Variants of a nanobody against a DUF503 domain-containing protein

Target, DUF503 domain-containing protein (possibly one domain of it): MTLATLRLELRVGNCESLREKRRRMQAIMSKLRQHFNVSITEDGRIDDPAHALLIVAVVGRTRRDTRETLDRVADAVAAYPRAELLSQVITEV

Starting nanobody, numbered sequentially along the chain: QVQLVESGGGLVQAGGSLRLSCAVSGRTSSVKAVGWFRQAPGKEREFVAGIGWIIGFTYVADSAKGRFTISRDNAKNSVYLQMDSLKPEDTALYYCAAGEKKANGGFRRESDYAYWGQGTQVTVSS

Modelled complex:
């Protein structure tokens, strides 16, 4: 049994307000939860209209399975047009 | 290696519609996004629309917004560009392309795409 986390840093450009940034972040988190069996939350920069930090957690049978899932999550986020993926870091617990 | 084959181009009158198809084959598990680009004679190739390969997030360039729709069929590994309300300005060679590398800008730039099709001609007469 393996637990792994993925930390994602995003630039959320062209937002007119913090409300709009938060709406975009809720939309992407909702889509990720629909496509992946993962747990997701924001981890800071809640009051920054231009940036966001996401933490994604997954449990699995093997390190390969958890890493593969988190890699696919990162790939999905990289294709999201309303934010730019700046960094991604996987940590195995 | 990824291969892309476009189809569905042709001659159509202004105001008409066409549906372009892009069949994606080869190492499709490495694909992160598919995009459509176009190049009119004497102009630079420009982004038209893109779709995420894993989650189908879509983006359509301002010049085509409201007229073009991008979609995909996962079972057929295919991406479609529905082009409605066509104008003579839409006349171009249309390419589909696949992004494999991580891209920081959401796969909107030509440099984000590593694999390209041969192109399909769309001609819109007035």
């Amino acid at each position: 049994m393996t637990l792994a986390t993925l930390r994602l840093e995003l630039r959320v450009g062209n937002c007119e307000s913090l409300r709009e940034k938060r709406r975009r972040m809720q939309a992407i988190m909702s889509k990720l939860r629909q496509h992946f069996n993962v747990s997701i939350t924001e981890d800071g920069r809640i009051d920054d209209p231009a940036h966001a930090l996401l933490i994604v957690a997954v449990v699995g049978r093997t390190r390969r399975d958890t890493r593969e899932t988190l890699d696919r999550v990162a790939d999905a986020v990289a294709a999201y047009p309303r934010a730019e993926l700046l960094s991604q870091v996987i940590t195995e617990v | 290696q990824v291969q892309l084959v476009e189809s569905g181009g042709g001659l159509v009158q202004a105001g008409g519609s066409l549906r372009l198809s892009c069949a994606v084959s080869g190492r499709t598990s490495s694909v992160k996004a598919v995009g459509w680009f176009r190049q009119a004679p004497g102009k630079e190739r420009e982004f038209v629309a893109g779709i995420g390969w894993i989650i189908g997030f879509t983006y359509v360039a301002d010049s085509a917004k409201g007229r073009f729709t991008i979609s995909r069929d996962n079972a057929k590994n295919s991406v479609y560009l529905q082009m409605d309300s066509l104008k003579p300005e839409d006349t171009a060679l249309y390419y589909c392309a696949a992004g494999e590398k991580k891209a920081n800008g959401g796969f909107r730039r030509e440099s984000d795409y590593a694999y390209w099709g041969q192109g399909t001609q769309v001609t819109v007469s007035s």

All structures and binding changes here were computed, and none was measured in the lab.

With F57W, the binder's predicted hold on the target tightened. Phe57 in CDR2 had rested against the target's Lys31, Tyr80 and Pro81. Tryptophan kept these contacts, reached Ile28 and Ala79, and hydrogen-bonded to the backbone of Ala76. Its larger ring probably filled this mostly nonpolar site better, while adding an NH donor that phenylalanine lacks. This variant became the working design.

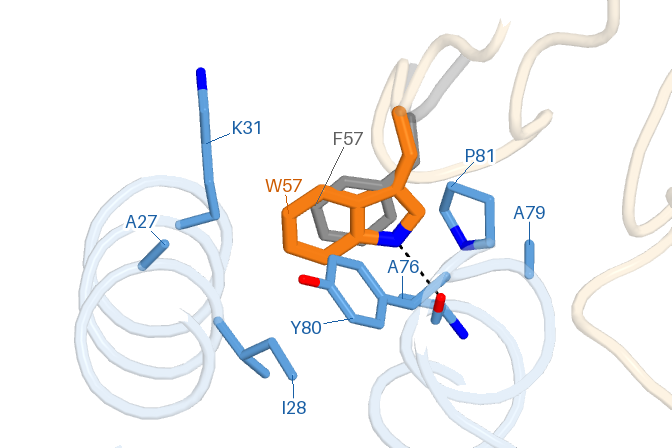
F57W, with the old side chain gray, the new one orange and target residues, including Ile28, Lys31, Ala76 and Tyr80, blue. In every panel, a dashed line is a polar contact in that particular model; the text goes by what most predictions agree on, which may be fewer bonds.

Against the working design, A33L + I55L + G106D + R108S likely lost on predicted binding and was dropped. In CDR2, Leu55 missed the target's Leu32, which isoleucine had reached. In CDR3, Ser108 gave up arginine's hydrogen bond to the target's Pro81 backbone, and Asp106 lost glycine's light contacts. Position 33 stayed off the interface. Trp57 also lost its hydrogen bond, and new ones from the binder's Asn104 apparently did not compensate.

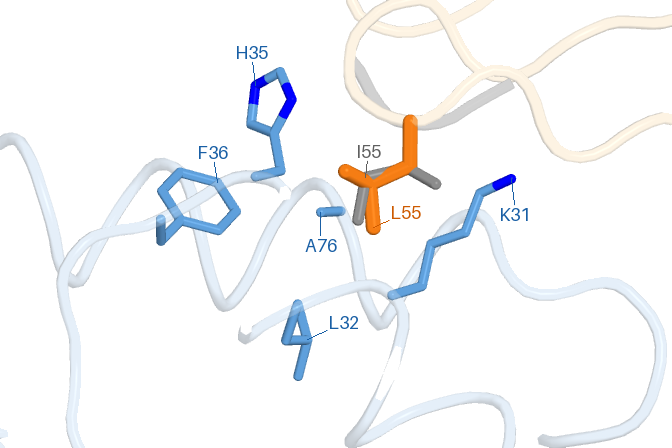
I55L beside the target's Lys31, Leu32, His35 and Ala76.

When W57F + K102Y + N104Y + R108V was introduced, predicted binding declined sharply. The variant could not be placed reliably on the target and was discarded. It gave up the hydrogen-bonding side chains of the binder's Trp57 and Arg108 together, though the four swaps could not be judged separately.

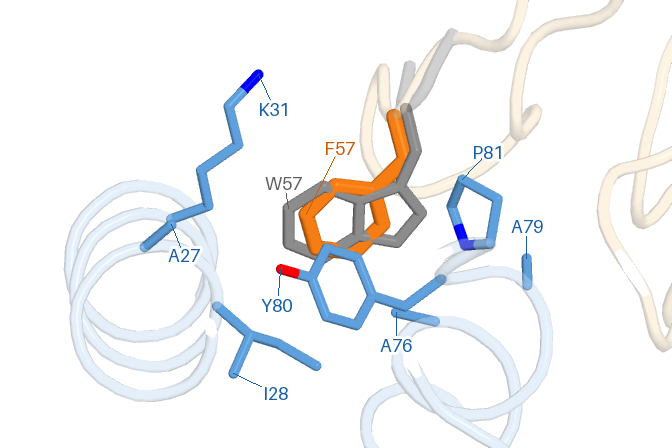
W57F near the target's Ile28, Lys31, Ala76 and Tyr80.

Modeling suggested that, upon I54F + Y59S + K102Q + R108Y, the binder lost much of its affinity. Ile54 in CDR2 had lain against the target's helix residues Arg72, Asp75 and Ala76, whereas phenylalanine met His35 and Phe36 instead, perhaps too bulky for the original seat. Tyr108 lost the hydrogen bond to the target's Pro81, although Ser59 still touched that residue. Gln102 gained contacts around the target's Asp75, but the binder's Lys32 and Ile55 lost some packing. The variant was not kept.

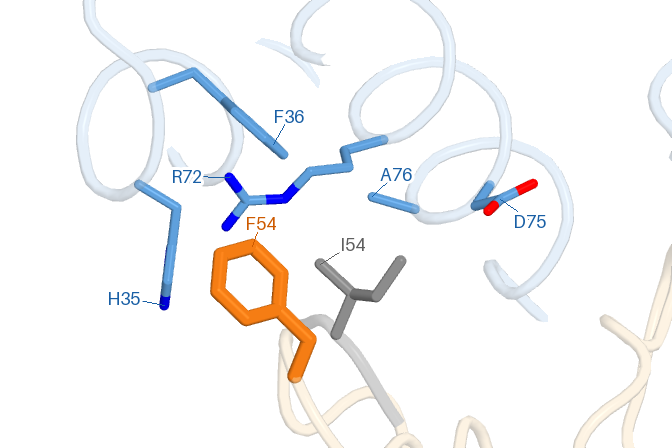
I54F among the target's His35, Phe36, Arg72, Asp75 and Ala76.

Introducing W57S + G99A + K102R + N104T greatly decreased predicted affinity, and the variant was set aside with no dependable binding geometry. Serine is far too small to cover the surface Trp57 had, a plausible cause. The three replaced CDR3 residues had made little or no target contact.

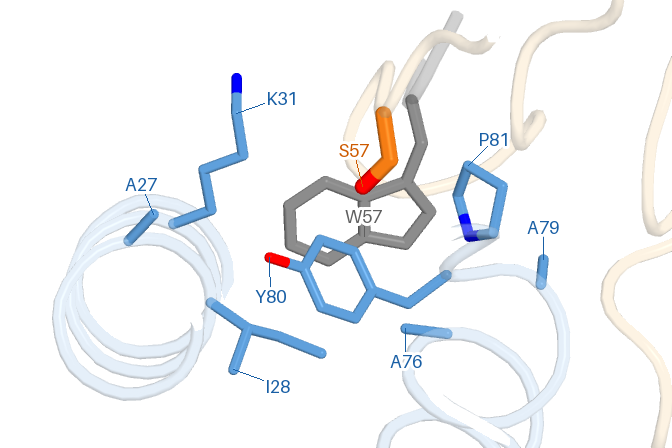
W57S near the target's Ile28, Lys31, Tyr80 and Pro81.

The computed consequence of W57V + K102R + N104S + F107Y was a loss in binding. Val57 touched only the target's Tyr80 and Pro81, and the binder's Ile55 slipped off Leu32. CDR3 gained contacts: Arg102 formed salt bridges with the target's Asp71 and Asp75, and Ser104 made a backbone hydrogen bond with Leu85. Tyr107 kept Ala79 but not Ala78. The lost CDR2 packing may have outweighed the gains, and the working design stood.

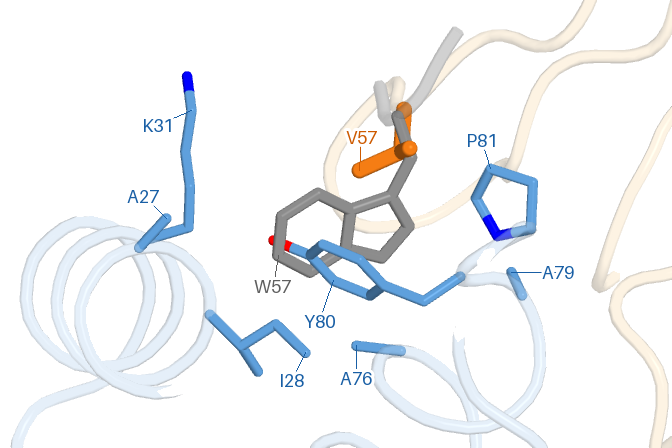
W57V near the target's Ile28, Lys31, Tyr80 and Pro81.

With G52A + I55T + G105A + F107W, the predicted hold loosened greatly, and the variant was dropped without a credible pose. The binder's Gly52 and Gly105 had grazed the target's Ala79 and Pro81, respectively, so even a methyl group might have crowded them. The swaps also made position 55 more polar and position 107 bulkier, leaving the cause unresolved.

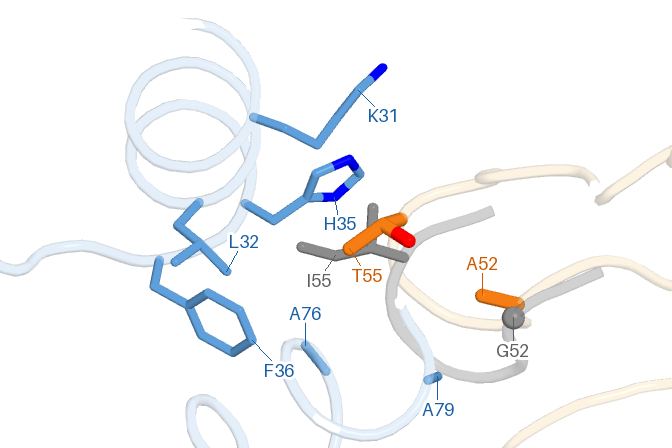
I55T and G52A with the target's Lys31, Leu32, His35 and Ala79.

A103P likely lost to the working design on predicted binding and was not kept. Ala103 in CDR3 had made no lasting contact, while proline met the target's Ala79 and the neighboring Lys102 reached Asp75. These added contacts did not explain the decline.

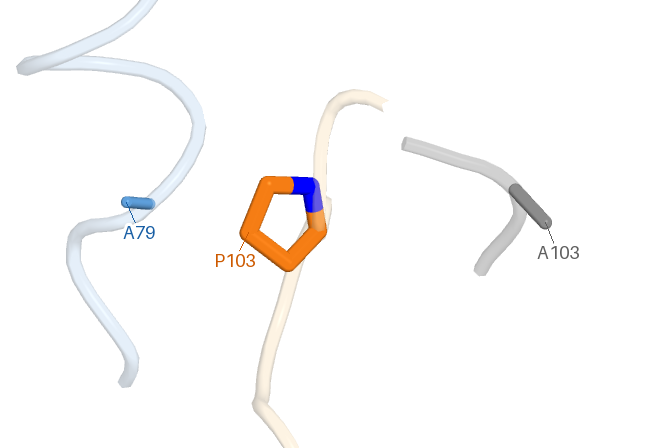
A103P beside the target's Ala79, with the old binder laid onto the new pose.

When S29D + W57V + N104S + F107Y was introduced, predicted binding fell steeply, no trustworthy complex emerged, and the variant was discarded. The earlier Val57 variant had retained a pose, but it carried Arg102 and lacked Asp29. Either the missing salt bridges or the new charge in CDR1, at a position that had been off the interface, could have made the difference.

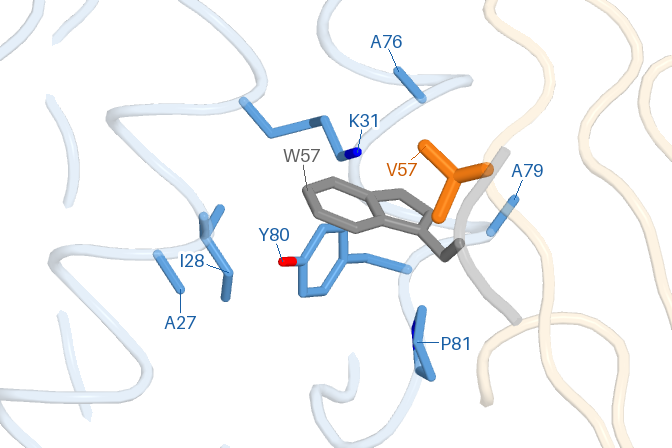
W57V with the target's Lys31, Ala76, Ala79 and Tyr80.

Modeling suggested that I54Q + W57I + A103V + N104L cost the binder much of its affinity. Its placement was uncertain, and it was not kept. Two CDR2 packing residues changed at once, Ile54 turning polar and Trp57 losing its ring. That seemed a likelier cause than the swaps at 103 and 104, which had contributed little contact.

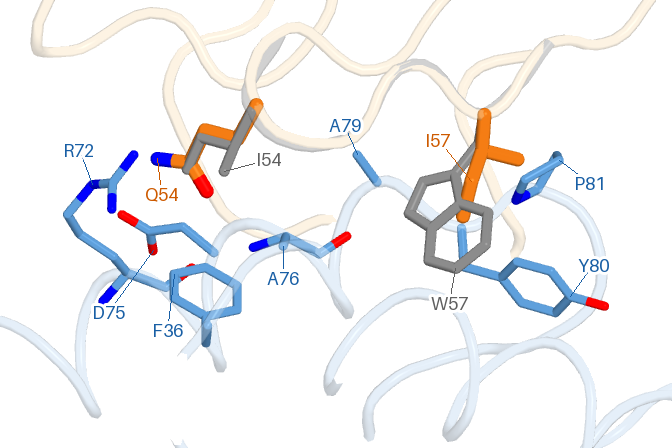
W57I and I54Q near the target's Arg72, Asp75, Ala76 and Tyr80, with the variant laid onto the earlier design's pose.

Introducing K101R + K102R + N104S + F107Y increased predicted affinity, and this became the working design. Lys102 had made no lasting contact, but arginine formed salt bridges with the target's Asp71 and Asp75, hydrogen-bonded to the Asp71 backbone and lay against Ala74 and Ala78. Its broad, charged tip suits acidic residues one helical turn apart. Ser104 made a backbone hydrogen bond with the target's Leu85, Tyr107 rested on Ala79, and Ile54 picked up Phe36. Arg101 stayed off the target. No swap was isolated, but three had appeared in a losing variant with Val57, suggesting that their benefit relied on keeping Trp57.

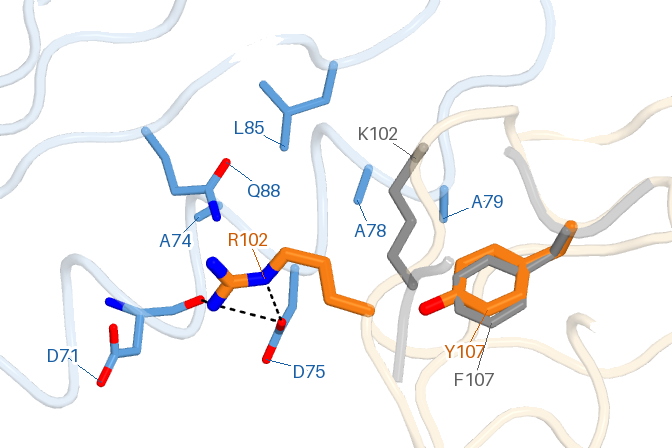
K102R and F107Y with the target's Asp71, Asp75, Ala78 and Ala79, the old binder laid onto the new pose.

For I55T, the computed result was a loss in binding. Threonine still touched the target's Lys31 and His35 but no longer reached Leu32 or Ala76. A shorter, more polar side chain probably served this nonpolar patch between helices less well, despite a new backbone hydrogen bond from the binder's Gly106 to the target's Ala78. Ile55 was retained.

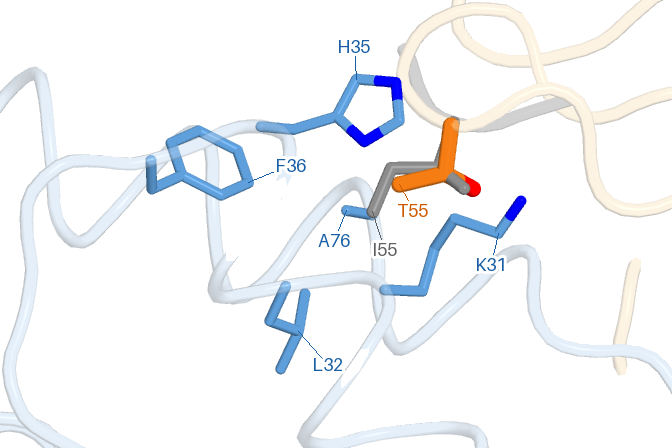
I55T beside the target's Lys31, Leu32, His35 and Ala76.

With T58P + E100V + A103P + G106N, the predicted hold tightened, and the variant became the working design. Gly106 had only brushed the target from Ala78 to Pro81, whereas asparagine hydrogen-bonded to the Pro81 backbone. Pro58 and Pro103 made only glancing contact, and Val100 none. The binder's Arg102 gained a hydrogen bond to Gln88 and packing against Asp75, while losing its Asp71 salt bridge and Ala78 contact. Ser104 lost its bond to the target's Leu85. Asn106 was a plausible contributor, but was never tried alone. A103P had lost on its own earlier, so it was either offset here or behaved differently in the altered loop.

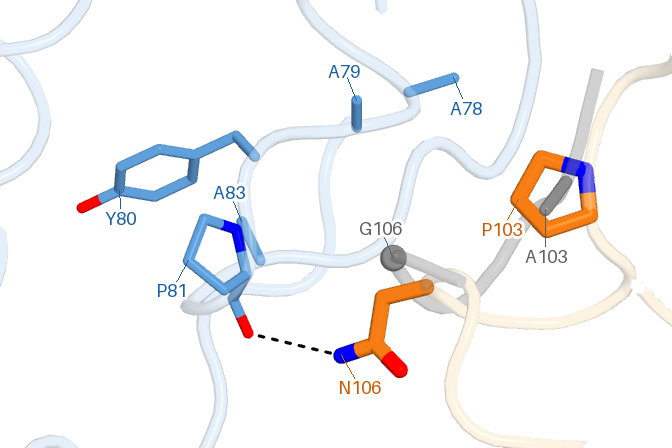
G106N and A103P near the target's Ala78, Ala79, Tyr80 and Pro81.

Against the working design, P58G likely tied on predicted binding, and Pro58 stayed. Both residues only skimmed the target's Pro81, and the binder's Ile54 added a contact with His35. Similar results from rigid proline and flexible glycine suggested that this CDR2 position mattered little.

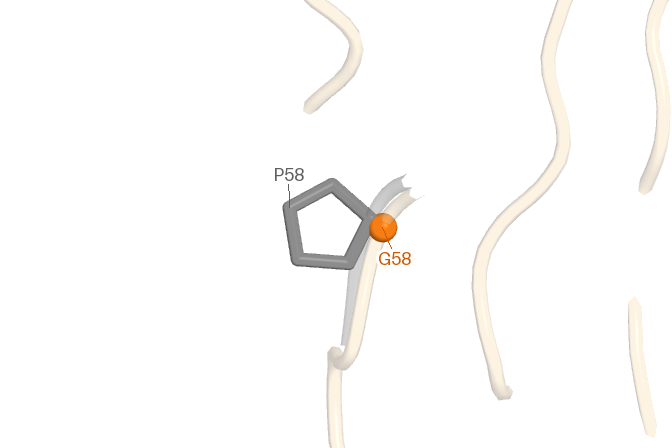
P58G, with no target residue close enough to be drawn.

When G52S + I54A + I55V + Y107N was introduced, predicted binding declined sharply, and the variant was dropped. Ala54 lost isoleucine's packing against the target's Phe36, Arg72, Asp75 and Ala76. Val55 traded Leu32 for Phe36, and Asn107 left Ala78 and Ala79. Ser52, like glycine, only grazed the target. The binder's Trp57 lost Ile28, and Arg102 and Asn106 lost their hydrogen bonds to the target backbone. Shrinking several packing residues together probably unsettled the wider interface.

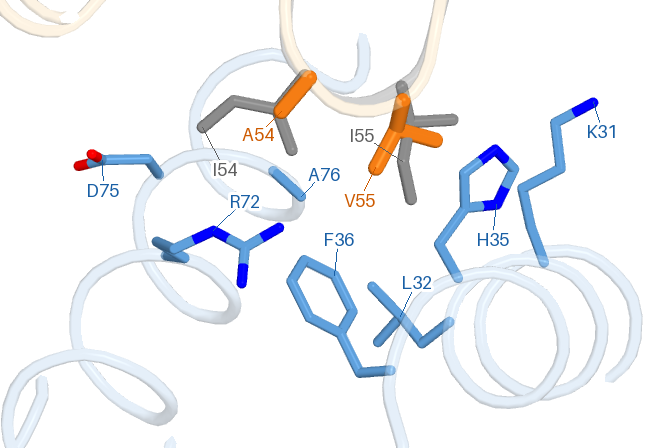
I55V and I54A among the target's Leu32, His35, Phe36, Arg72 and Ala76.

Modeling suggested that, upon G52L + I54V + G105D + Y107G, affinity dropped steeply. The variant found no convincing position on the target and was set aside. It put side chains on two binder glycines lying close to the target, trimmed Ile54 and removed the ring that had covered the target's Ala78 and Ala79. Crowding, lost packing or both could have been responsible.

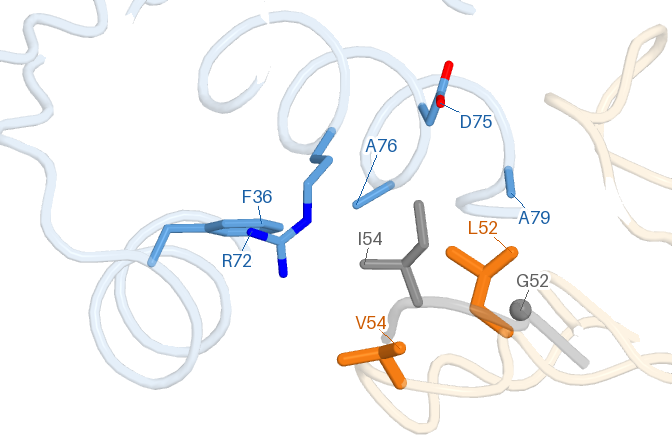
I54V and G52L near the target's Phe36, Arg72, Ala76 and Ala79.

Introducing W57Q greatly decreased predicted affinity, so Trp57 stayed. Glutamine hydrogen-bonded to the target's Ala76 backbone and touched Ala79, Tyr80 and Pro81, but did not reach Ile28 or Lys31. The binder's Ile54 and Ile55 also lost Arg72 and Leu32, respectively. This single swap suggested that a hydrogen bond could not replace the ring's broad packing, which may also have steadied its CDR2 neighbors.

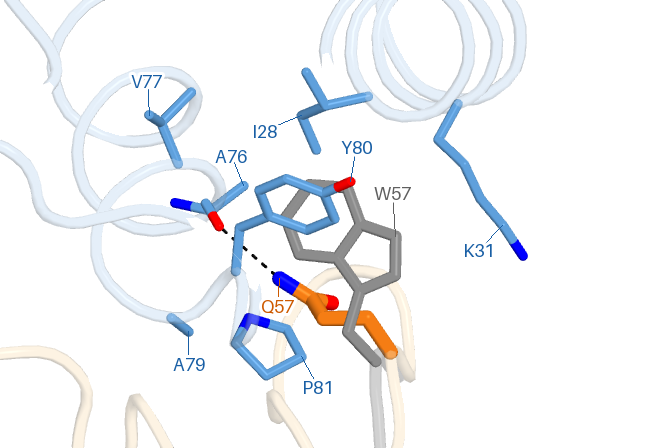
W57Q with the target's Ile28, Lys31, Ala76 and Tyr80.

The computed consequence of I55Y + R102A + G105S + R108Y was a large loss in binding, with no reliable pose, and the variant was discarded. It removed the binder's Arg102, with its salt bridge to the target's Asp75, and Arg108, with its hydrogen bond to Pro81. It also put a bulky ring at 55 and a side chain at 105, so no single cause could be assigned.

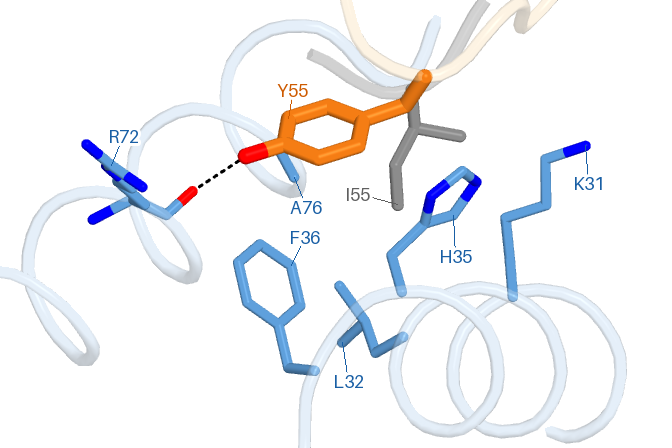
I55Y beside the target's Lys31, Leu32, His35 and Phe36.

With I55G + Y59W + P103I + G105A, the predicted hold loosened greatly, and this variant was also dropped without a dependable pose. Glycine removed the side chain that had met the target's Lys31, Leu32, His35 and Ala76. Added bulk at 59, beside the target's Pro81, or at the lightly touching positions 103 and 105 might have contributed.

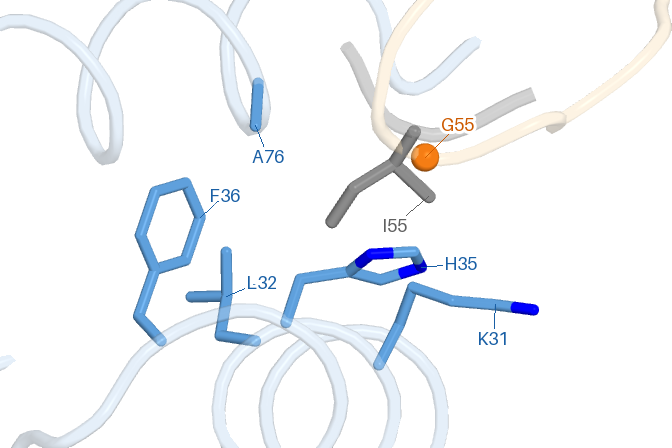
I55G near the target's Lys31, Leu32, His35 and Ala76.

The best design overall carried F57W + T58P + E100V + K101R + K102R + A103P + N104S + G106N + F107Y. It was predicted to bind far better than the starting nanobody, with a confidently modeled interface.

Final sequence: QVQLVESGGGLVQAGGSLRLSCAVSGRTSSVKAVGWFRQAPGKEREFVAGIGWIIGWPYVADSAKGRFTISRDNAKNSVYLQMDSLKPEDTALYYCAAGVRRPSGNYRRESDYAYWGQGTQVTVSS

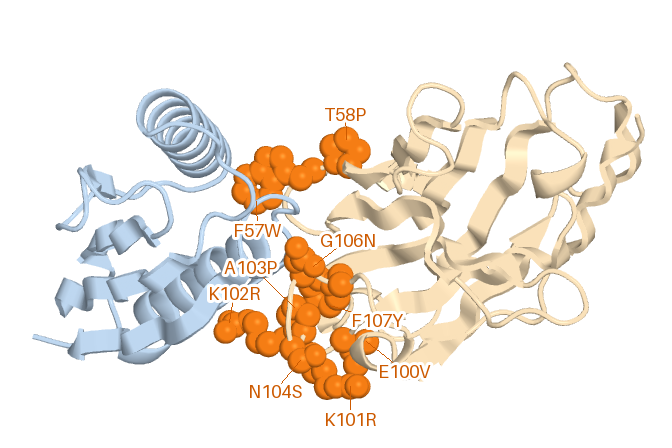
The final complex, with the target pale blue, the binder pale orange and the side chains that differ from the start shown as orange spheres.

The predictions favored a nonpolar CDR2 patch against the target's helices. Single swaps gave the firmest evidence. Position 57 did best as tryptophan, spanning the target's Ile28, Lys31, Ala76, Tyr80 and Pro81, and position 55 did better as isoleucine, reaching Leu32 and Ala76, than as threonine. Ile54 extended the patch over the target's Phe36, Arg72, Asp75 and Ala76, and Tyr59 rested on Pro81.

Around that patch, the favored design met the target's Asp75 with positive charges from Lys32 and Arg102, the latter also hydrogen-bonding to Asp71 and Gln88. It offered Asn106 and Arg108 as hydrogen-bond donors to the target's Pro81 backbone, and an aromatic ring at 107 to cover Ala78 and Ala79. These preferences were less certain, since none was tested alone.

The predictions argued against smaller or more polar side chains at binder positions 55 and 57. Every variant that replaced Ile54, Arg108, Gly52 or Gly105 also fared worse, though always alongside other swaps, so keeping those residues was the safer choice. Added contacts alone did not ensure better predicted binding, least of all when CDR2 packing was lost.